The target was peptidyl-tRNA hydrolase from Phlebotomus papatasi, possibly a single domain of it: MNKLVQCIFIRGDLLWPPGALVAQACHASSAVNYLDHNHPNTQSVFGNKNLITMEVFKVPTDSALESLSQTLIDLEVDHKLWTEQPENIKTCLCTKIYPETFVKVSEWLNISKIKAEKVV

The starting binder was a nanobody of 121 residues: QVQLVESGGGLVQAGGSLRLSCAASGYTDSITYMGWFRQAPGKEREGVAAMDLIDGSTLYADSVKGRFTISRDKGKNTVYLQMDSLKPEDTATYYCAAVTVTSPSGPFDQWGQGTQVTVSS

Backbone model:
């Protein structure tokens, strides 16, 4: 089976407790997976037919998330950019589930002109 | 209820130092995490430093690493921000903030009124 990957980009500058940041990642992942629930890759993971690797990155600002989101839109890479309420701040971006060979994180970061630190 | 009171702000020349204090009172056993934030005129409030009061771990904004240190009094509900090598860019109102056990998903749910720090060149 092909290795399936979901990428998560989370704000590293918020200085929130780790549990609060985990919640942001869960929000973004849940949202994108719900929107894409009919896709075969997503169905495969939720049907226990395939494993998923989560790749997690830390980004420095909300504008970095916005720039990355725009790059992914331009490249037709589906994702969810999560805005946390009631604070109305962008906290996390999560891609849909893709084959590993489709995931071009270094290229995405270079186009977006942002830096990100891989943390898992 | 938790109340947070900041102190120690003031005017200082570039290169100087200040030490901010944040005293917590009220239902302080509920506090699990504390941090310092700052806001300059016309800018968004930004995180500066934070501490997990259970395990003692700390986090810092990149702009202050190596210059600022968050610490606390053992057995007291007071955290400090030691600010060394101050720059004019550090000029802001500094806020103390806390996370309580009743706020399971953050963000910070308790805030002080702020203390002004002004760094002159």
């Amino acid at each position: 089976m092909n290795k399936l990957v979901q990428c998560i980009f989370i704000r590293g500058d918020l200085l929130w407790p780790p549990g609060a940041l985990v919640a942001q990642a869960c929000h973004a992942s849940s949202a994108v997976n719900y929107l894409d629930h009919n896709h075969p890759n997503t169905q495969s993971v939720f049907g226990n037919k395939n494993l998923i690797t989560m790749e997690v990155f830390k980004v420095p600002t909300d504008s970095a998330l916005e720039s990355l989101s725009q790059t992914l839109i331009d490249l037709e890479v589906d994702h969810k950019l999560w805005t946390e309420q009631p604070e109305n701040i962008k906290t996390c971006l999560c891609t849909k589930i893709y084959p590993e060979t489709f995931v071009k994180v270094s290229e995405w970061l270079n186009i977006s002109k942002i830096k990100a630190e891989k943390v898992v | 209820q938790v109340q947070l009171v900041e102190s120690g702000g003031g005017l200082v020349q570039a290169g100087g130092s200040l030490r901010l204090s944040c005293a917590a009172s009220g239902y302080t056993d509920s506090i699990t995490y504390m941090g310092w934030f700052r806001q300059a005129p016309g800018k968004e409030r930004e995180g500066v430093a934070a501490m997990d009061l259970i395990d003692g771990s700390t986090l810092y904004a990149d702009s202050v690493k190596g210059r600022f240190t968050i610490s606390r009094d053992k057995g007291k509900n007071t955290v400090y921000l030691q600010m060394d090598s101050l720059k004019p860019e550090d000029t802001a109102t500094y806020y103390c903030a806390a996370v309580t056990v009743t706020s399971p998903s953050g963000p910070f749910d308790q805030w002080g009124q702020g203390t002004q720090v002004t760094v002159s060149s």

The site comprised two target loop segments, Asp13 to Pro17 and Gln85 to Glu87, the strand residue Glu84, and the helical residues Pro18, Ala20, Ala23, Gln24, His27 and Asp62. Numbering runs sequentially along each chain, without an antibody scheme. All structures and outcomes here were computed, and none was confirmed by experiment.

The first step put tyrosine in place of Phe108 in the binder's CDR3. The phenylalanine had no dependable contacts, since the starting design could not be placed reliably on the target. The variant was expected to be a stronger binder and became the best design so far. Tyr108 packed against the target's Leu15 and Trp16 and hydrogen-bonded to the Leu15 backbone. The added hydroxyl probably gave the ring an anchor.

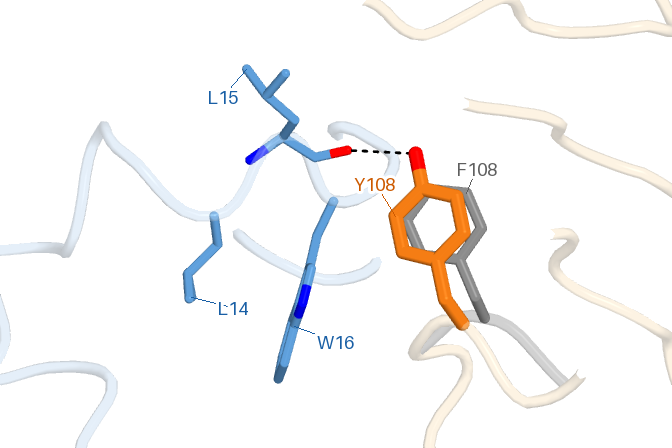
Tyrosine in place of Phe108 near the target's Leu14, Leu15 and Trp16, with the old side chain gray, the new one orange and target residues blue. Each close-up shows one of several predicted models, with close polar atoms joined by dashes; the description keeps to bonds found in a majority of the models.

Next came asparagine in place of Gly106, which had only grazed the target's Pro17. Predicted binding was about the same, and glycine stayed. Asn106 lay against the target's Trp16 and Glu87, and the backbone of the binder's Ser105 gained a hydrogen bond to Glu84, but these contacts brought no evident benefit.

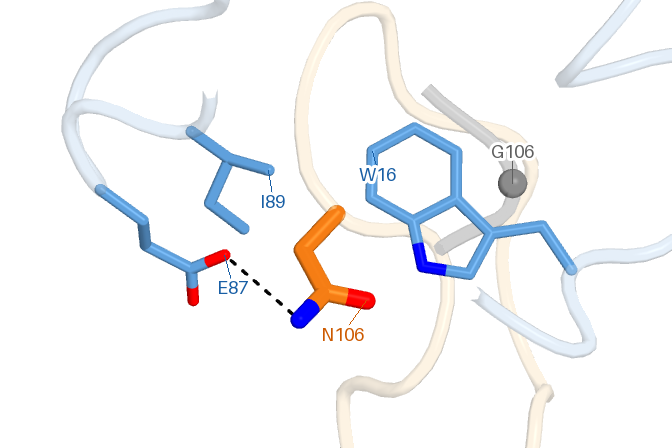
Asparagine in place of Gly106 near the target's Trp16, Glu87 and Ile89, with the old binder laid onto the new pose.

The third step introduced lysine in place of Pro107, which had rested on the target's Trp16 and Glu87. This design was expected to be a much stronger binder and was carried forward. Lys107 kept those contacts, formed salt bridges with Glu84 and Glu87, and hydrogen-bonded to the Gln85 backbone. A positive charge suited this acidic patch, although removing the rigid proline may itself have helped the loop settle.

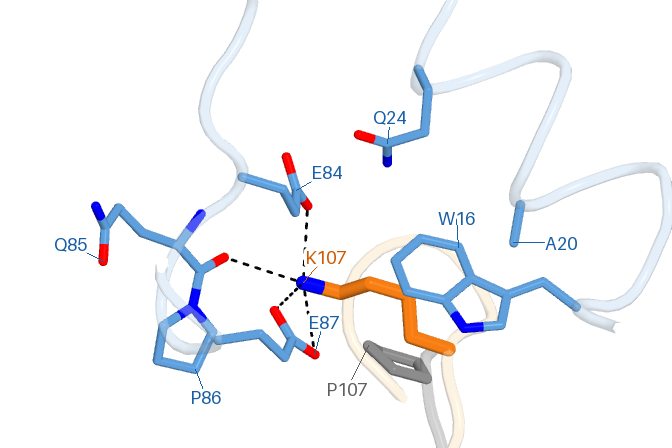
Lysine in place of Pro107, with the target's Trp16, Glu84, Gln85 and Glu87.

Isoleucine was then tried in place of Tyr108, which touched the target's Trp16 and bonded to the Leu15 backbone. A weaker binder was expected, so tyrosine was retained. Ile108 scarcely reached Trp16, and although the binder's Tyr33 picked up a bond to the Leu15 backbone, this apparently could not make up for the lost ring and hydroxyl.

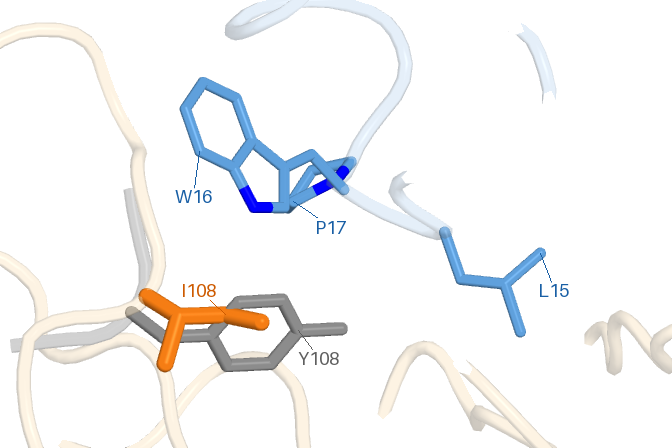
Isoleucine in place of Tyr108, with the target's Leu15, Trp16 and Pro17.

The fifth step placed tyrosine in place of Gly106, then in light contact with the target's Pro17 and Ala20. The variant was expected to be neither stronger nor weaker as a binder and was set aside. Tyr106 leaned on the target's Gly19 and Ala20, suggesting room for a large side chain but little reward for it.

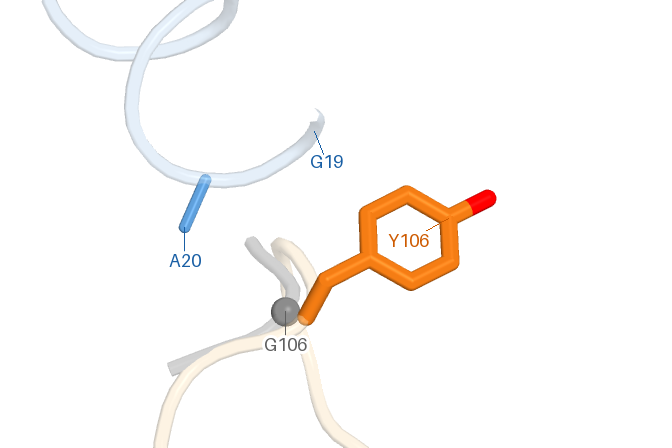
Tyrosine in place of Gly106, with the target's Gly19 and Ala20.

Two substitutions followed together: arginine in place of Tyr33 in CDR1, and glycine in place of Lys107. The tyrosine had packed on the target's Pro17, while the lysine had bridged Glu84 and Glu87. The pair was expected to make a much weaker binder and was dropped. Arg33 still met Pro17 and bonded to the Leu15 backbone, but Gly107 lost the salt bridges. The binder shifted, making new contacts with the target's Leu15, Glu84 and Pro86. This step alone could not apportion the loss.

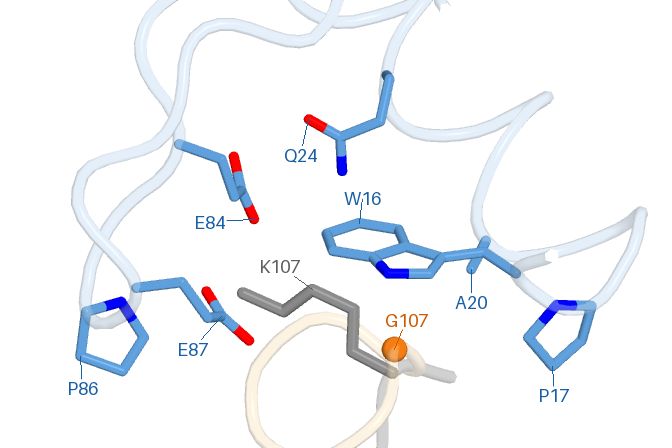
Glycine in place of Lys107, with the target's Trp16, Glu84 and Glu87.

The seventh step tested glycine in place of Lys107 by itself, again removing the side chain that engaged the target's Trp16 and acidic patch. An equally strong binder, roughly, was expected, and lysine remained. Gly107 made only glancing contacts, but the binder's framework residues Glu44 and Gly47 gained hydrogen bonds, the former to the target's Asp62 and Ser63 and the latter to Asp13. These may have compensated. The salt bridges thus appeared dispensable, and the preceding loss pointed to Arg33, alone or combined with the glycine.

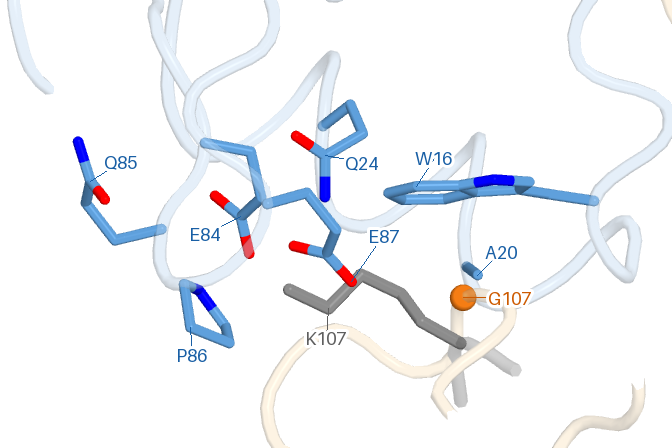
Glycine in place of Lys107, with the target's Trp16, Glu84, Gln85 and Glu87.

The next variant carried tryptophan in place of Tyr33 and glutamate in place of Ser105, residues that had respectively packed on the target's Pro17 and brushed Ala20. It was expected to be a stronger binder and became the best design so far. Trp33 covered both Pro17 and Pro18, plausibly because a broad aromatic face fits well against proline rings. Glu105 packed on Ala23 and His27 and hydrogen-bonded to the histidine, though it lay near the like charge of the target's Glu84. Neither substitution could be credited separately.

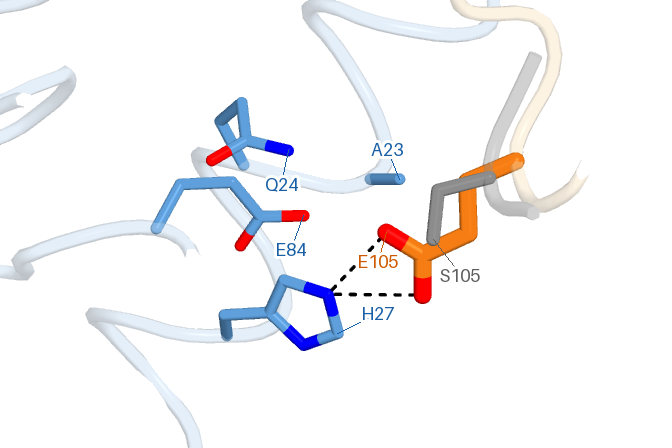
Glutamate in place of Ser105, with the target's Ala23, Gln24, His27 and Glu84.

The ninth step used serine in place of Gly106, which still skimmed the target's Pro17 and Ala20. Expected binding hardly moved, and glycine was kept. Ser106 made the same faint contacts, so its hydroxyl seemed to find no use.

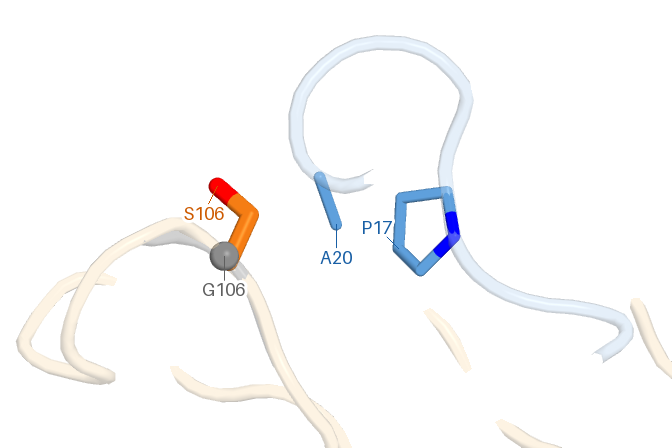
Serine in place of Gly106, with the target's Pro17 and Ala20.

Serine in place of Gly106 was then paired with aspartate in place of Glu105, the residue contacting the target's Ala23 and His27. The result was expected to be a comparable binder and was not adopted. Asp105 preserved the Ala23 contact and the His27 hydrogen bond but no longer packed on the histidine, while Ser106 stayed peripheral. The shorter acid apparently served as well.

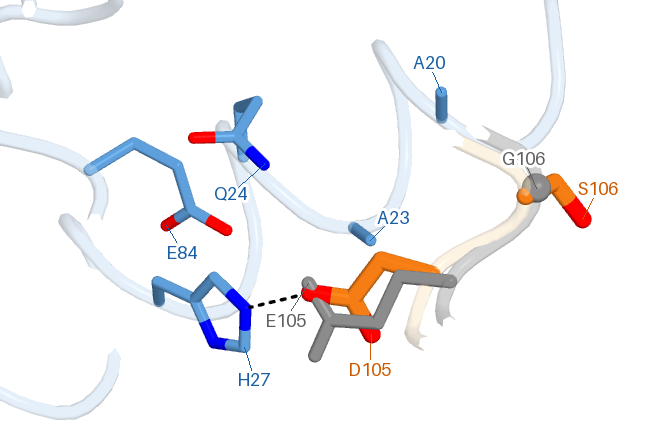
Aspartate in place of Glu105 and serine in place of Gly106, with the target's Ala20, Ala23, His27 and Glu84.

The eleventh step combined tyrosine in place of Lys107 with isoleucine in place of Tyr108. The old residues had engaged the target's acidic patch and its Leu15 to Pro17 loop, respectively. A much weaker binder was expected, and the pair was discarded. No reliable placement emerged, so new contacts could not be assigned. Ile108 had been unfavorable alone and probably contributed.

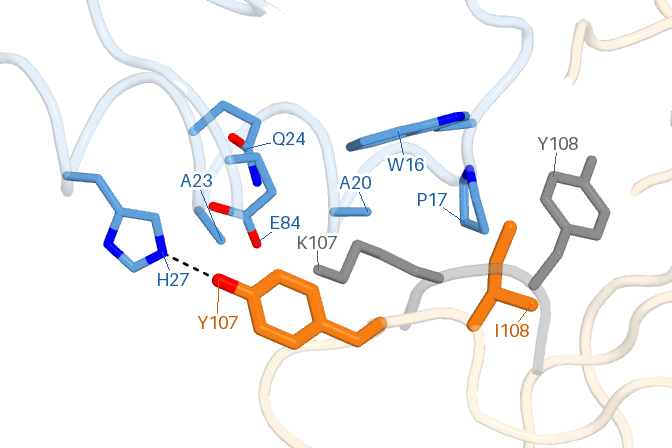
Tyrosine in place of Lys107 and isoleucine in place of Tyr108, with the target's Trp16, Pro17 and Glu84.

Another variant had tryptophan in place of Glu105 and isoleucine in place of Tyr108, replacing the partners of the target's His27 and Leu15. It was expected to be a far weaker binder and was not kept. Its position on the target was uncertain. Loss of the tyrosine was again a likely factor, leaving the tryptophan's share unknown.

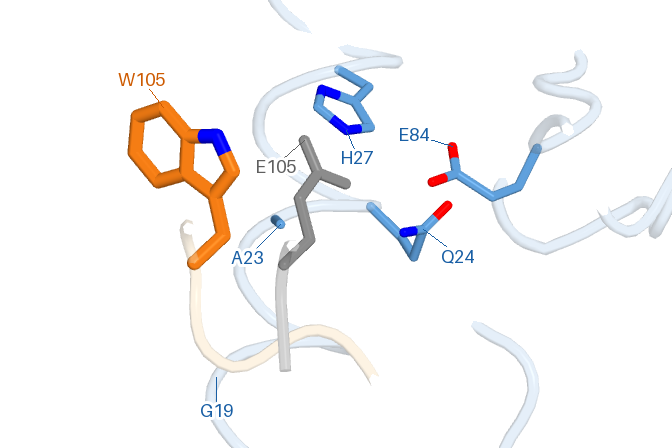
Tryptophan in place of Glu105, with the target's Ala23, Gln24, His27 and Glu84.

The thirteenth step brought arginine in place of Trp33, which covered the target's Pro17 and Pro18, and tryptophan in place of Lys107, which paired with Glu84 and Glu87. Predicted binding fell sharply, and both were rejected. There was no trustworthy arrangement to inspect, although the result agreed with the earlier suspicion about arginine at position 33.

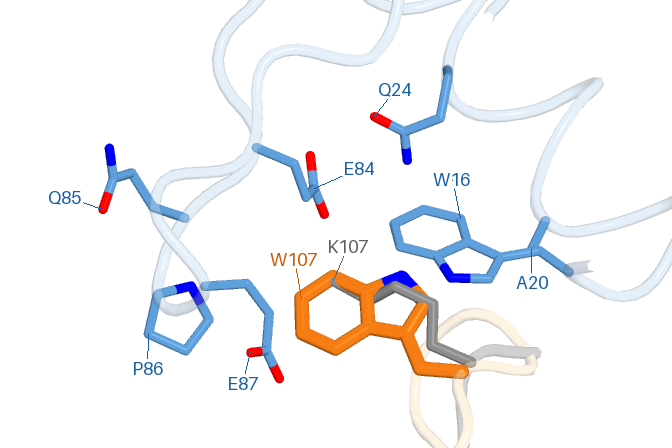
Tryptophan in place of Lys107, with the target's Trp16, Glu84, Gln85 and Glu87.

A single substitution followed, isoleucine in place of Glu105, which lay on the target's Ala23 and bonded to His27. This variant was expected to be a weaker binder, so glutamate stayed. Ile105 touched only Ala23. A branched hydrocarbon may have fitted poorly beside the polar His27 and Glu84.

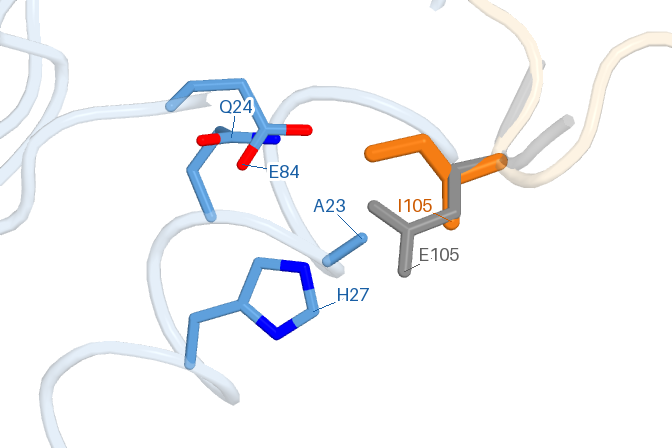
Isoleucine in place of Glu105, with the target's Ala23, Gln24, His27 and Glu84.

The fifteenth step set glutamate in place of Trp33 and lysine in place of Tyr108, whose rings had together covered the target's Leu15 to Pro18. The expectation was of a much weaker binder, and neither was retained. The variant could not be positioned with confidence. Charged side chains presumably made poor partners for this largely nonpolar stretch.

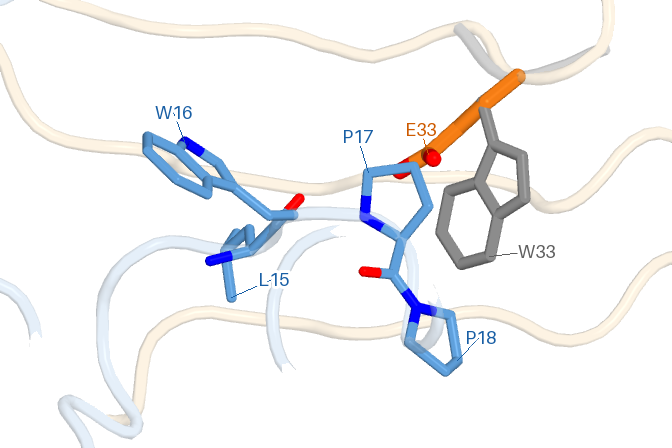
Glutamate in place of Trp33 near the target's Leu15 to Pro18, with the variant laid onto the earlier design's pose.

The same two rings were then exchanged differently, with glycine in place of Trp33 and leucine in place of Tyr108. This too was expected to be a far weaker binder and was abandoned. It also lacked a reliable placement. Since no charge had been added, losing aromatic surface and the tyrosine's hydrogen bond seemed a sufficient explanation.

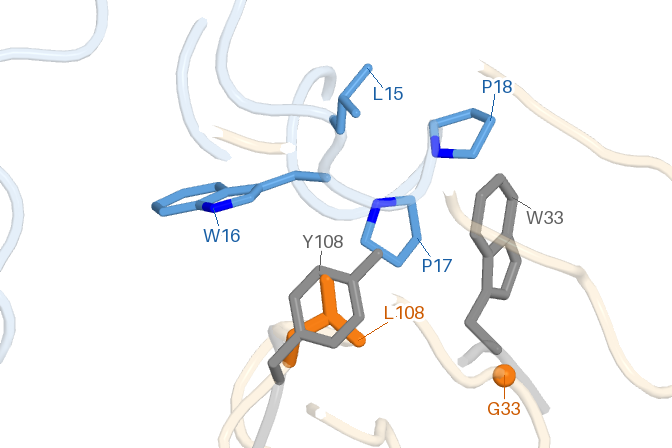
Glycine in place of Trp33 and leucine in place of Tyr108, with the target's Leu15 to Pro18.

The seventeenth step put glycine in place of Glu105, removing the side chain that met the target's Ala23 and His27. The variant was expected to be about as strong a binder, and glutamate was left in place. Gly105 merely brushed Ala20. The His27 bond therefore seemed optional, perhaps offset by repulsion from Glu84. This suggested that isoleucine had suffered from its own bulk or character, and that Trp33 had supplied much of the gain at the eighth step.

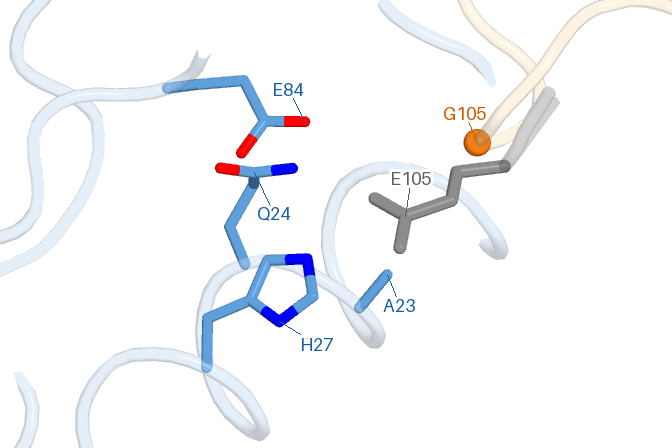
Glycine in place of Glu105, with the target's Ala23, Gln24, His27 and Glu84.

The best design overall came from the eighth step and carried Trp33, Glu105, Lys107 and Tyr108: QVQLVESGGGLVQAGGSLRLSCAASGYTDSITWMGWFRQAPGKEREGVAAMDLIDGSTLYADSVKGRFTISRDKGKNTVYLQMDSLKPEDTATYYCAAVTVTSPEGKYDQWGQGTQVTVSS

It was expected to be a much stronger binder than the starting nanobody, with moderate confidence in the modelled interface.

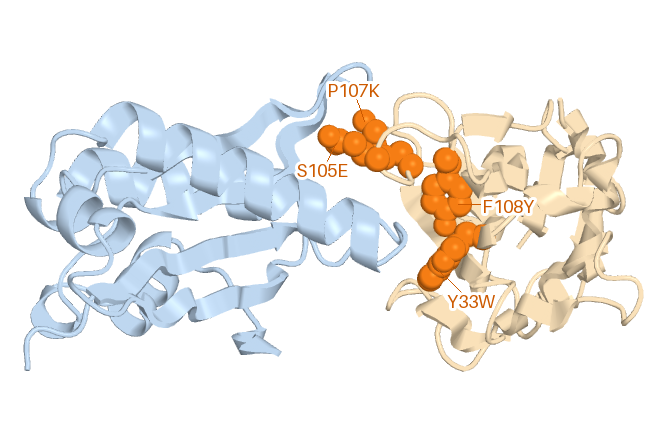
The final complex, with the target pale blue, the binder pale orange and side chains that differ from the start as orange spheres.

The predictions favored, above all, aromatic coverage of the target's Leu15 to Pro18 segment. Binder position 108 was best served by tyrosine, packing on Trp16 and Pro17 while bonding to the Leu15 backbone, and position 33 by a broad ring such as tryptophan over the two prolines. The binder's Leu59 and Val99 added contacts there but were never varied. At position 107, lysine complemented the target's Glu84 and Glu87, though glycine did about as well and proline much worse. Position 105 accepted an acid or glycine, and position 106 tolerated every residue tried. The choices to avoid were proline at 107, a bulky hydrophobic residue at 105, and the loss of either aromatic ring at 33 or 108.